# Nanobody replacements against an antibiotic biosynthesis monooxygenase

Target, an antibiotic biosynthesis monooxygenase from Hyphomicrobiales: MSLYTILVEFDIKPGHEHEFAQLVTENAQKSVEVEPGCHQFDVWTCSQNPQTFVLYEIYENEAAFRDHMSVEHFKLFDAAIGDMVADKRVRRLLPTADAAA

Starting nanobody, numbered sequentially along the chain: QVQLVESGGGLVQAGGSLRLSCTASGRTLSIYAMAWFRQAPGKERDRVSAISRSGRDTWYHDSVKGRFTISRDNAKNTVYLQMNSLKPEDTAVYYCAAARFFSPDPGFFYDYWGQGTQVTVSS

A model of the two together, with the target as the first chain:
């Protein structure tokens, strides 16, 4: 079975970029550290648009991603960032070999 | 948890208009991306339209683009679907759904669902 890979984007309100960067980095590190179903959680910002953060996340399966949104560190993170976030988006990613079939 | 209730369905002649509303209780909708789905008899449930939490991103299925408009009023905790130029093919039960993220992928999962409202378009 293939892993569950997603791309998440956060559009952050002006002036909140540094605080959001700290919080999302802490959440990413904790997720990989304590969630057995979270295999990878990389955080990036766009070089030409520092208000957009891109998260590359790999989970064991869809259930593991749903569980991620139920754990304590996620709930604390989600509450802390609420006023900073303008929008957020998610896409499921597939390996190119599966997409070509 | 959030509870979603749809309203505004009914019987309408082809070419007519309806406006669906989805109101939430328990939690504010302002933290959710929202969508409308529909399911016609014998068919799978399909996403019709979606809107981001701010309203800045929207998505429409090709079959309704130009005829349907999704909007939200976060102060009223309500999401709307304005349906114009209705066709018999639009006949379905329409569902409101909420998720933490807006997704351009119409198959991405939604966490909360309403019970649905019937829309019937007669020829």
């Amino acid at each position: 079975m293939s892993l569950y890979t997603i791309l998440v984007e956060f559009d952050i309100k002006p002036g909140h970029e540094h605080e959001f960067a700290q919080l999302v980095t802490e959440n990413a590190q904790k997720s990989v550290e304590v969630e057995p179903g979270c295999h990878q959680f990389d955080v990036w910002t766009c070089s030409q648009n520092p208000q957009t953060f891109v998260l590359y996340e790999i989970y064991e399966n869809e259930a593991a991603f749903r569980d991620h949104m139920s754990v304590e560190h996620f709930k604390l993170f989600d509450a802390a960032i609420g006023d900073m976030v303008a929008d957020k988006r998610v896409r499921r990613l597939l390996p190119t070999a599966d997409a070509a079939a | 948890q959030v509870q979603l209730v749809e309203s505004g369905g009914g019987l309408v002649q082809a070419g007519g208009s309806l406006r669906l509303s989805c109101t939430a209780s328990g939690r504010t909708l302002s933290i959710y991306a929202m969508a409308w789905f529909r399911q016609a008899p014998g068919k799978e449930r399909d996403r019709v339209s979606a809107i981001s939490r701010s309203g800045r991103d929207t998505w429409y299925h090709d079959s309704v683009k130009g005829r349907f408009t999704i909007s939200r009023d976060n102060a009223k905790n309500t999401v709307y679907l304005q349906m114009n130029s209705l066709k018999p093919e639009d006949t379905a039960v329409y569902y409101c759904a909420a998720a933490r993220f807006f997704s351009p992928d119409p198959g991405f999962f939604y966490d909360y669902w309403g019970q649905g409202t019937q829309v019937t378009v007669s020829s």

All structures and binding effects here are computed rather than measured, so they may be mistaken.

## Trial 1: Ser52His + Asp57Trp + Arg100Phe

In the nanobody's CDR2, Ser52 hydrogen-bonds to target Asp87, and Asp57 forms a salt bridge with target Arg89. In CDR3, Arg100 lies against target Met69 and pairs with Asp78.

The combination is predicted to destabilize the complex severely. No reliable binding arrangement emerges, perhaps because bulky rings cannot reproduce those polar links.

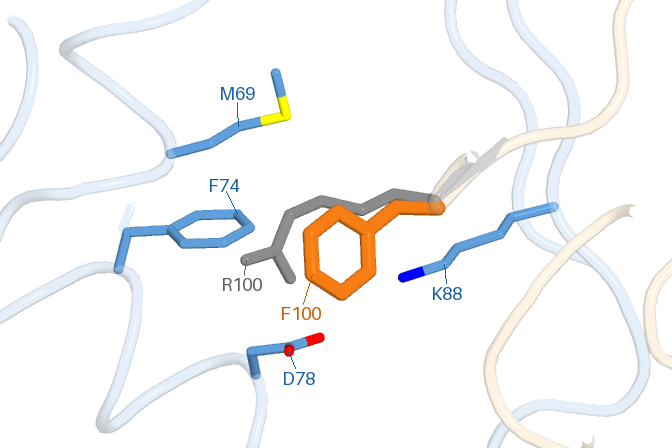
Arg100Phe overlaid on the earlier pose near Met69, Phe74, Asp78 and Lys88, with the old side chain gray, the new one orange and target residues blue. Throughout, dashed lines are the polar contacts of just the one model drawn; the text goes by what most predictions agree on, which may be fewer bonds.

## Trial 2: Arg100Ser

Only Arg100 changes, the nanobody's partner for target Met69 and Asp78.

The calculation strongly disfavors it and cannot place the nanobody with confidence. Serine lacks arginine's reach and positive charge, and either could matter beside an acidic residue.

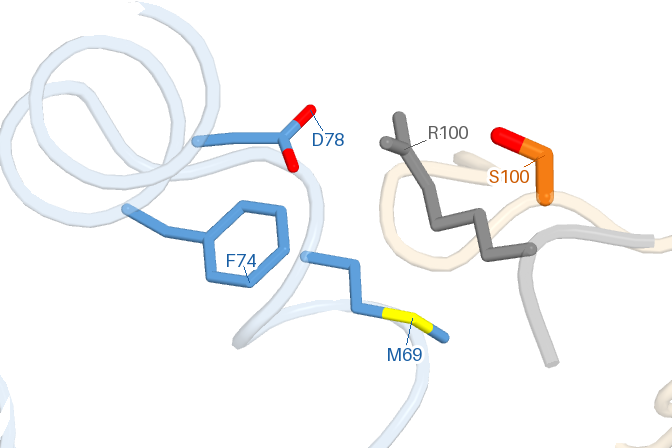
Arg100Ser overlaid on the earlier pose near target Met69, Phe74 and Asp78.

## Trial 3: Leu29Gly + Phe101Trp + Phe102Tyr

Leu29 in CDR1 has no lasting target contact. In CDR3, Phe101 rests against target Val8, Lys88, Arg89 and Val90, while Phe102 touches Arg89 and makes backbone-to-backbone hydrogen bonds with Lys88 and Val90.

This is a predicted gain, and all three replacements enter the running best. Trp101 leaves Val8 but reaches Phe65 and Met69, plausibly because its larger ring spans the gap between the target's strand and helix. Tyr102 keeps the old contacts, and Gly29 stays uninvolved. Nanobody Tyr32 now meets target Val85, Asp87 and Lys88, while Ser52 loses its hydrogen bond. No single replacement can be credited.

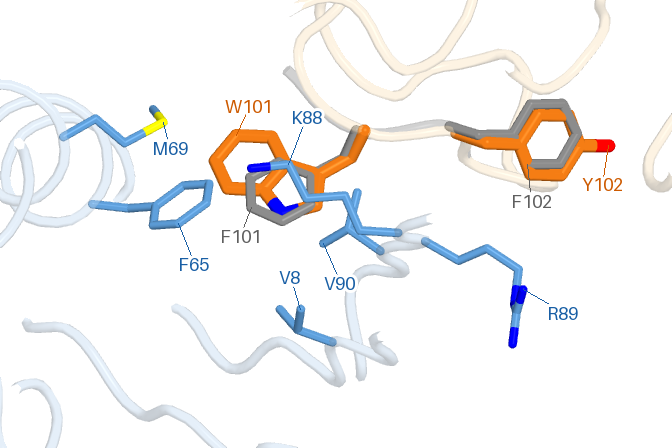
Phe101Trp and Phe102Tyr with target Val8, Phe65, Met69, Lys88, Arg89 and Val90.

## Trial 4: Trp101Ile + Tyr102Gln + Phe109Gly

Trp101 bridges the target's helix and strand, Tyr102 pairs with that strand, and Phe109 covers target Glu62, Phe65, Arg66 and Met69.

By the model, this variant is less likely to bind. Ile101 retains only Met69 and Val90, Gln102 only the backbone bond to Val90, and Gly109 nothing steady. Removing so much aromatic surface probably leaves the interface underfilled.

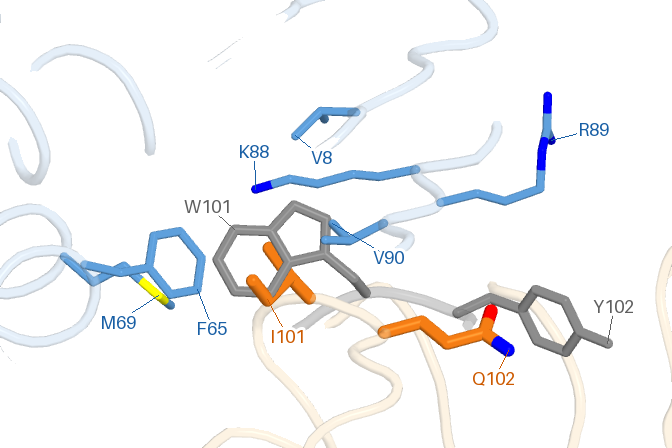
Trp101Ile and Tyr102Gln with target Val8, Phe65, Met69, Lys88, Arg89 and Val90.

## Trial 5: Ser54Lys + Arg56His + Arg100Phe

In CDR2, Ser54 hydrogen-bonds to target Asp87, and Arg56 pairs with target Asp11. In the running best, Arg100 touches only Met69.

The result is a large predicted loss, with no dependable pose. Losing the serine hydroxyl and both arginines may leave the target's aspartates poorly partnered.

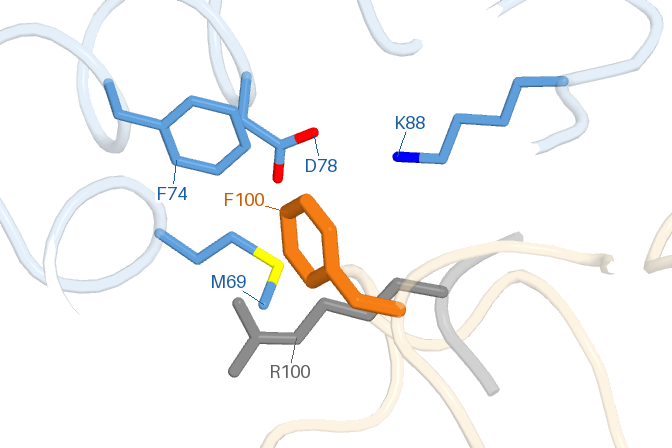
Arg100Phe with target Met69, Phe74, Asp78 and Lys88.

## Trial 6: Arg100Tyr + Tyr102Asp

Arg100 sits on target Met69, while Tyr102 leans on Arg89 and bonds to the strand's backbone.

The pair is heavily disfavored by the calculation, and the docking becomes uncertain. Aspartate might seem a natural partner for Arg89, but a ring lying along that side chain may be more useful.

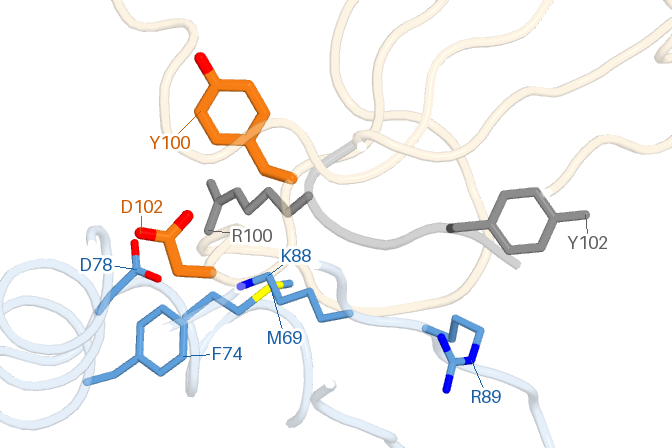
Arg100Tyr and Tyr102Asp overlaid on the earlier pose near target Met69, Phe74, Asp78, Lys88 and Arg89.

## Trial 7: Ser52Arg + Arg100Tyr

Ser52 only grazes target Asp87, and Arg100 contacts Met69.

These replacements are predicted to destabilize the complex, despite new contacts. Tyr100 touches Met69, Phe74 and Lys88 and hydrogen-bonds to Asp78. Arg52 pairs with Asp87 but approaches the like-charged Arg89. Nanobody Arg53 and Ser54 lose their backbone bonds to Asp87, suggesting that the long arginine disturbs CDR2's fit.

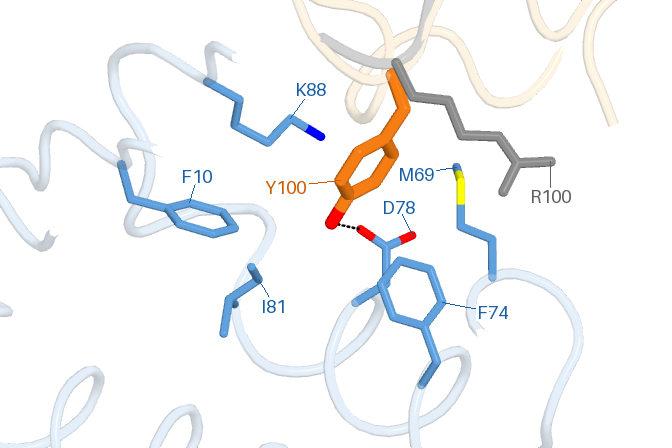
Arg100Tyr with target Phe10, Met69, Phe74, Asp78, Ile81 and Lys88.

## Trial 8: Arg53His + Asp57Asn + Phe108Tyr

Arg53's backbone bonds to target Asp87, and Asp57 pairs with Arg89 while sitting near Asp87. Phe108 in CDR3 touches target Val90 and Arg92.

The model rates binding as less likely. His53 keeps the backbone bond, Tyr108 trades Arg92 for Phe65, and Arg100 regains its salt bridge to Asp78. Neutral Asn57 merely brushes Arg89, so that lost charge pair is a plausible cost.

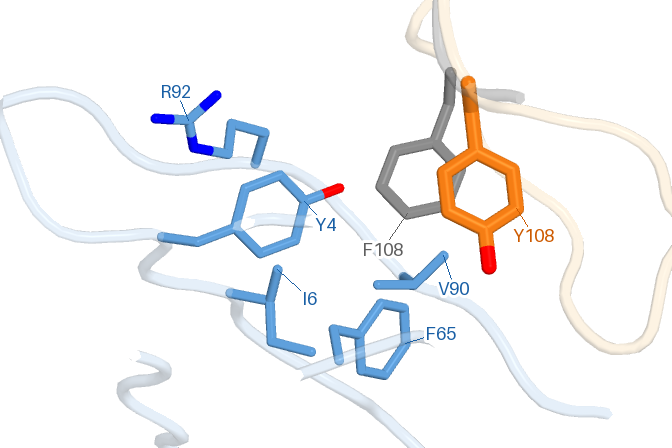
Phe108Tyr with target Tyr4, Ile6, Phe65, Val90 and Arg92.

## Trial 9: Arg53Gly + Arg100Val + Phe108Met

The outgoing residues contact target Asp87, Met69, and Val90 with Arg92, respectively.

A steep predicted loss follows, and the binding mode is unresolved. Removing Arg100 may be enough to explain it, as in trial 2, though glycine could also loosen CDR2.

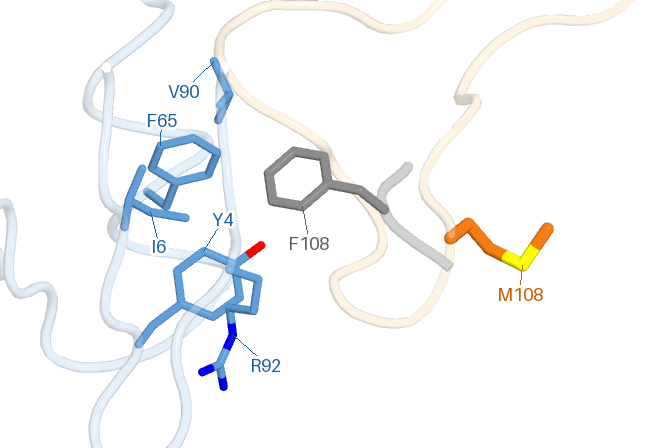
Phe108Met with target Tyr4, Ile6, Phe65, Val90 and Arg92.

## Trial 10: Tyr32Gln

Tyr32 in CDR1 lies across target Val85, Asp87 and Lys88.

The calculation disfavors this replacement. Gln32 only skims Lys88, and nanobody Arg53 loses its backbone bond to Asp87. Tyrosine's flat ring probably fills this spot and steadies nearby contacts better than a flexible amide.

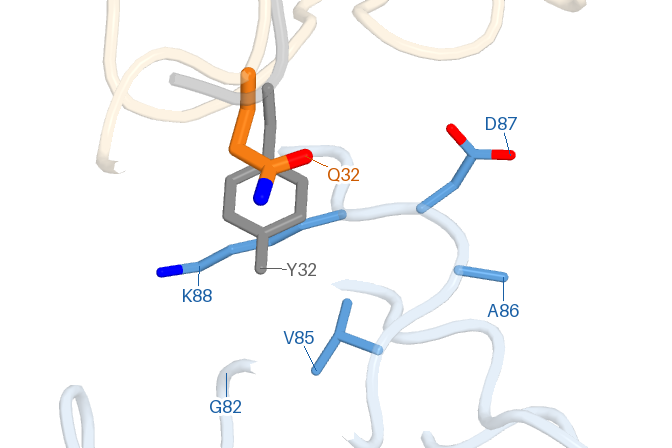
Tyr32Gln with target Gly82, Val85, Ala86, Asp87 and Lys88.

## Trial 11: Pro106Asp + Gly107Asp

Neither CDR3 residue touches the target consistently.

The pair is predicted to stabilize the complex and joins the running best. The new aspartates make no steady contact either, but nanobody Asp105 gains a salt bridge to target Arg91, and Arg53 bonds to the backbone of target Gly82 and Val85. Some packing against Arg89 and Val90 is lost. The benefit may come from a reshaped loop or from negative charge near an arginine-rich strand.

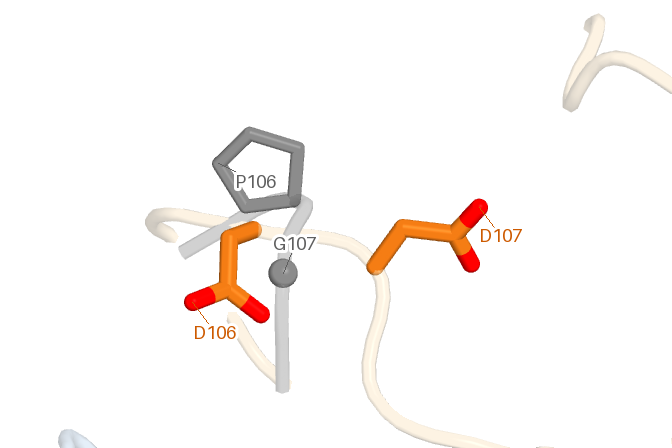
Pro106Asp and Gly107Asp, with no target residue close enough to draw.

## Trial 12: Tyr102Val

Tyr102 rests on target Arg89 and pairs with the backbone of Lys88 and Val90.

This variant is far less likely to bind, by the model, which finds no convincing pose. Valine could in principle make the same backbone bonds, so the ring itself appears important, consistent with the glutamine and aspartate variants.

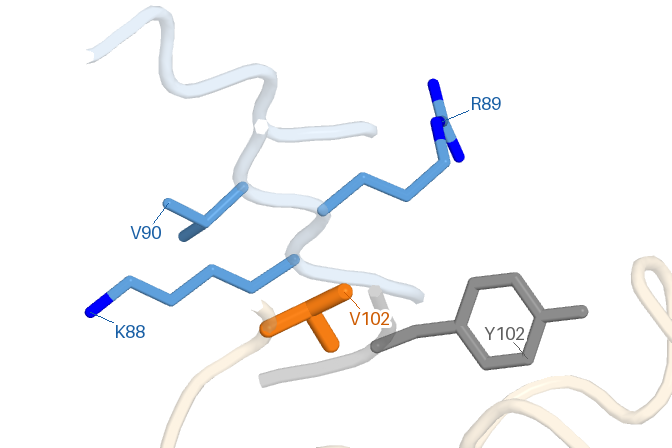
Tyr102Val overlaid on the earlier pose near target Lys88, Arg89 and Val90.

## Trial 13: Ser103Asp

Ser103 in CDR3 makes only glancing contact with target Val90.

Here the predicted gain is large, and Asp103 enters the running best. Its own contact stays marginal, but nanobody Phe108 now settles against target Val90, Arg91 and Arg92. Direct contacts at 103 do not explain the gain; aspartate may organize the loop or complement the strand's positive charge.

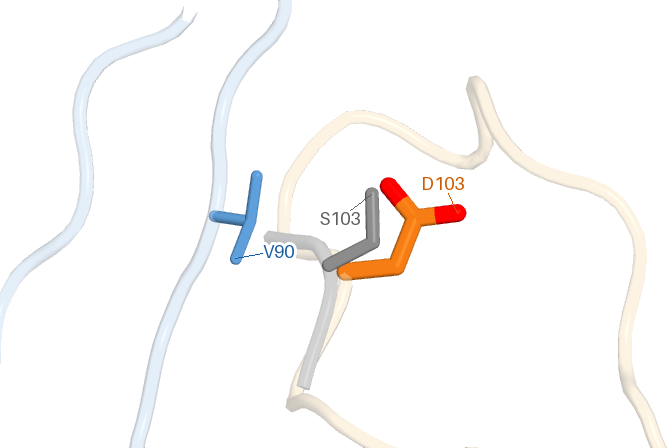
Ser103Asp beside target Val90.

## Trial 14: Ser54Asp + Trp101Tyr

Ser54 hydrogen-bonds to target Asp87 through both backbone and side chain. Trp101 touches target Phe65, Met69, Lys88 and Val90.

The calculation comes out strongly against this pair. Tyr101 reaches the same residues, while Asp54 loses the side-chain bond and puts negative charge beside Asp87. Repulsion is the likelier culprit, although the smaller ring could contribute.

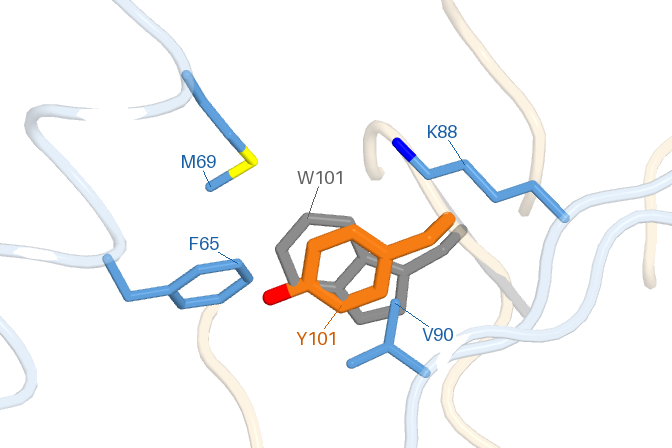
Trp101Tyr with target Phe65, Met69, Lys88 and Val90.

## Trial 15: Tyr32Trp + Asp103Ser

Tyr32 covers target Val85, Asp87 and Lys88, while Asp103 hardly reaches Val90.

Together the replacements are predicted to destabilize the complex greatly. Trp32 keeps the same partners, and Ser103 even bonds to Val90's backbone. However, nanobody Ser30 loses a hydrogen bond to target Asp78, and Arg53 loses those to Gly82 and Val85. Undoing trial 13 probably accounts for much of the loss, and tryptophan may also crowd its neighbors.

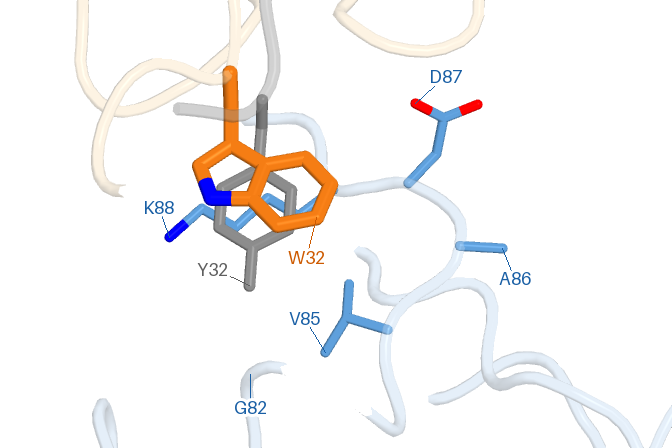
Tyr32Trp with target Gly82, Val85, Ala86, Asp87 and Lys88.

## Trial 16: Ser54Asn + Trp101Leu + Pro104Trp

Ser54 bonds to target Asp87, Trp101 spans helix and strand, and Pro104 sits against target Arg91.

The predicted loss is large, with no trustworthy placement. Leucine may underfill the tryptophan's site, and losing proline may relax CDR3, but the effects cannot be separated.

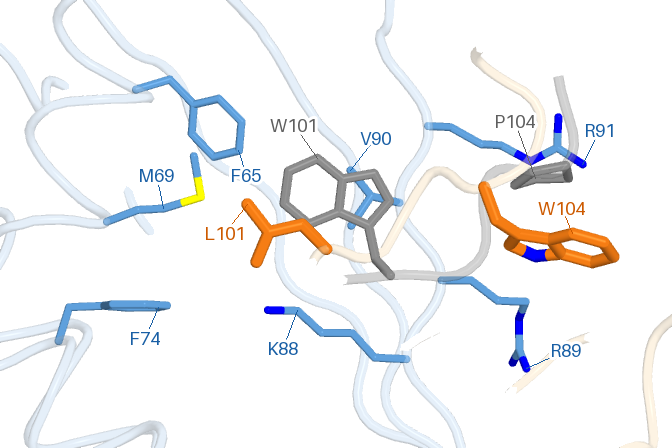
Trp101Leu and Pro104Trp overlaid on the earlier pose near target Phe65, Met69, Phe74, Lys88, Arg89, Val90 and Arg91.

## The final design

The best design overall comes from trial 13 and carries Leu29Gly + Phe101Trp + Phe102Tyr + Ser103Asp + Pro106Asp + Gly107Asp. It is strongly favored over the start, with a confidently modelled interface.

Final sequence: QVQLVESGGGLVQAGGSLRLSCTASGRTGSIYAMAWFRQAPGKERDRVSAISRSGRDTWYHDSVKGRFTISRDNAKNTVYLQMNSLKPEDTAVYYCAAARWYDPDDDFFYDYWGQGTQVTVSS

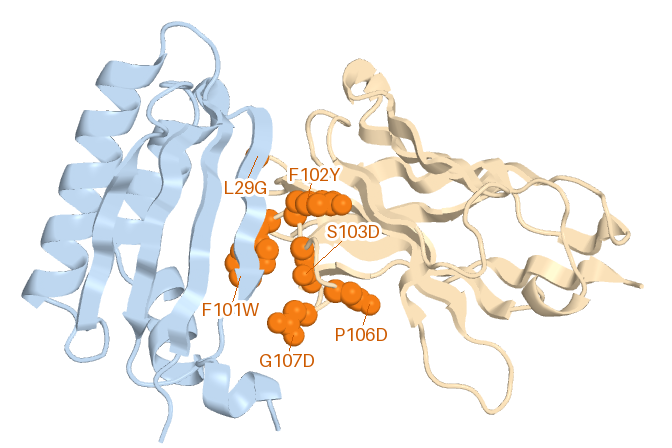
The final complex, with the target pale blue, the nanobody pale orange and side chains that differ from the start as orange spheres.

## What this target wants

The predictions favor a CDR3 that pairs with the target's Lys88–Val90 backbone and covers the surrounding surface with rings. That means tryptophan at 101 reaching target Phe65 and Met69, tyrosine or phenylalanine at 102 along Arg89, and Phe108 against Val90 through Arg92. They also favor an acidic loop near this basic strand: Asp103 most clearly, Asp106 and Asp107 as a pair, and Asp105 meeting target Arg91.

Around target Asp87, the preferred nanobody residues are Tyr32 for packing, small hydrogen-bonding serines at 52 and 54, Arg53 reaching the nearby target backbone, and Arg56 as a counter-charge, with Asp57 pairing to target Arg89. Most of these are tested only in combination.

The predictions argue against shrinking the aromatics, crowding CDR2 or placing an acid at 54. They also favor keeping Arg100: it has no steady contact in the final model, yet every variant that replaces it fares worse.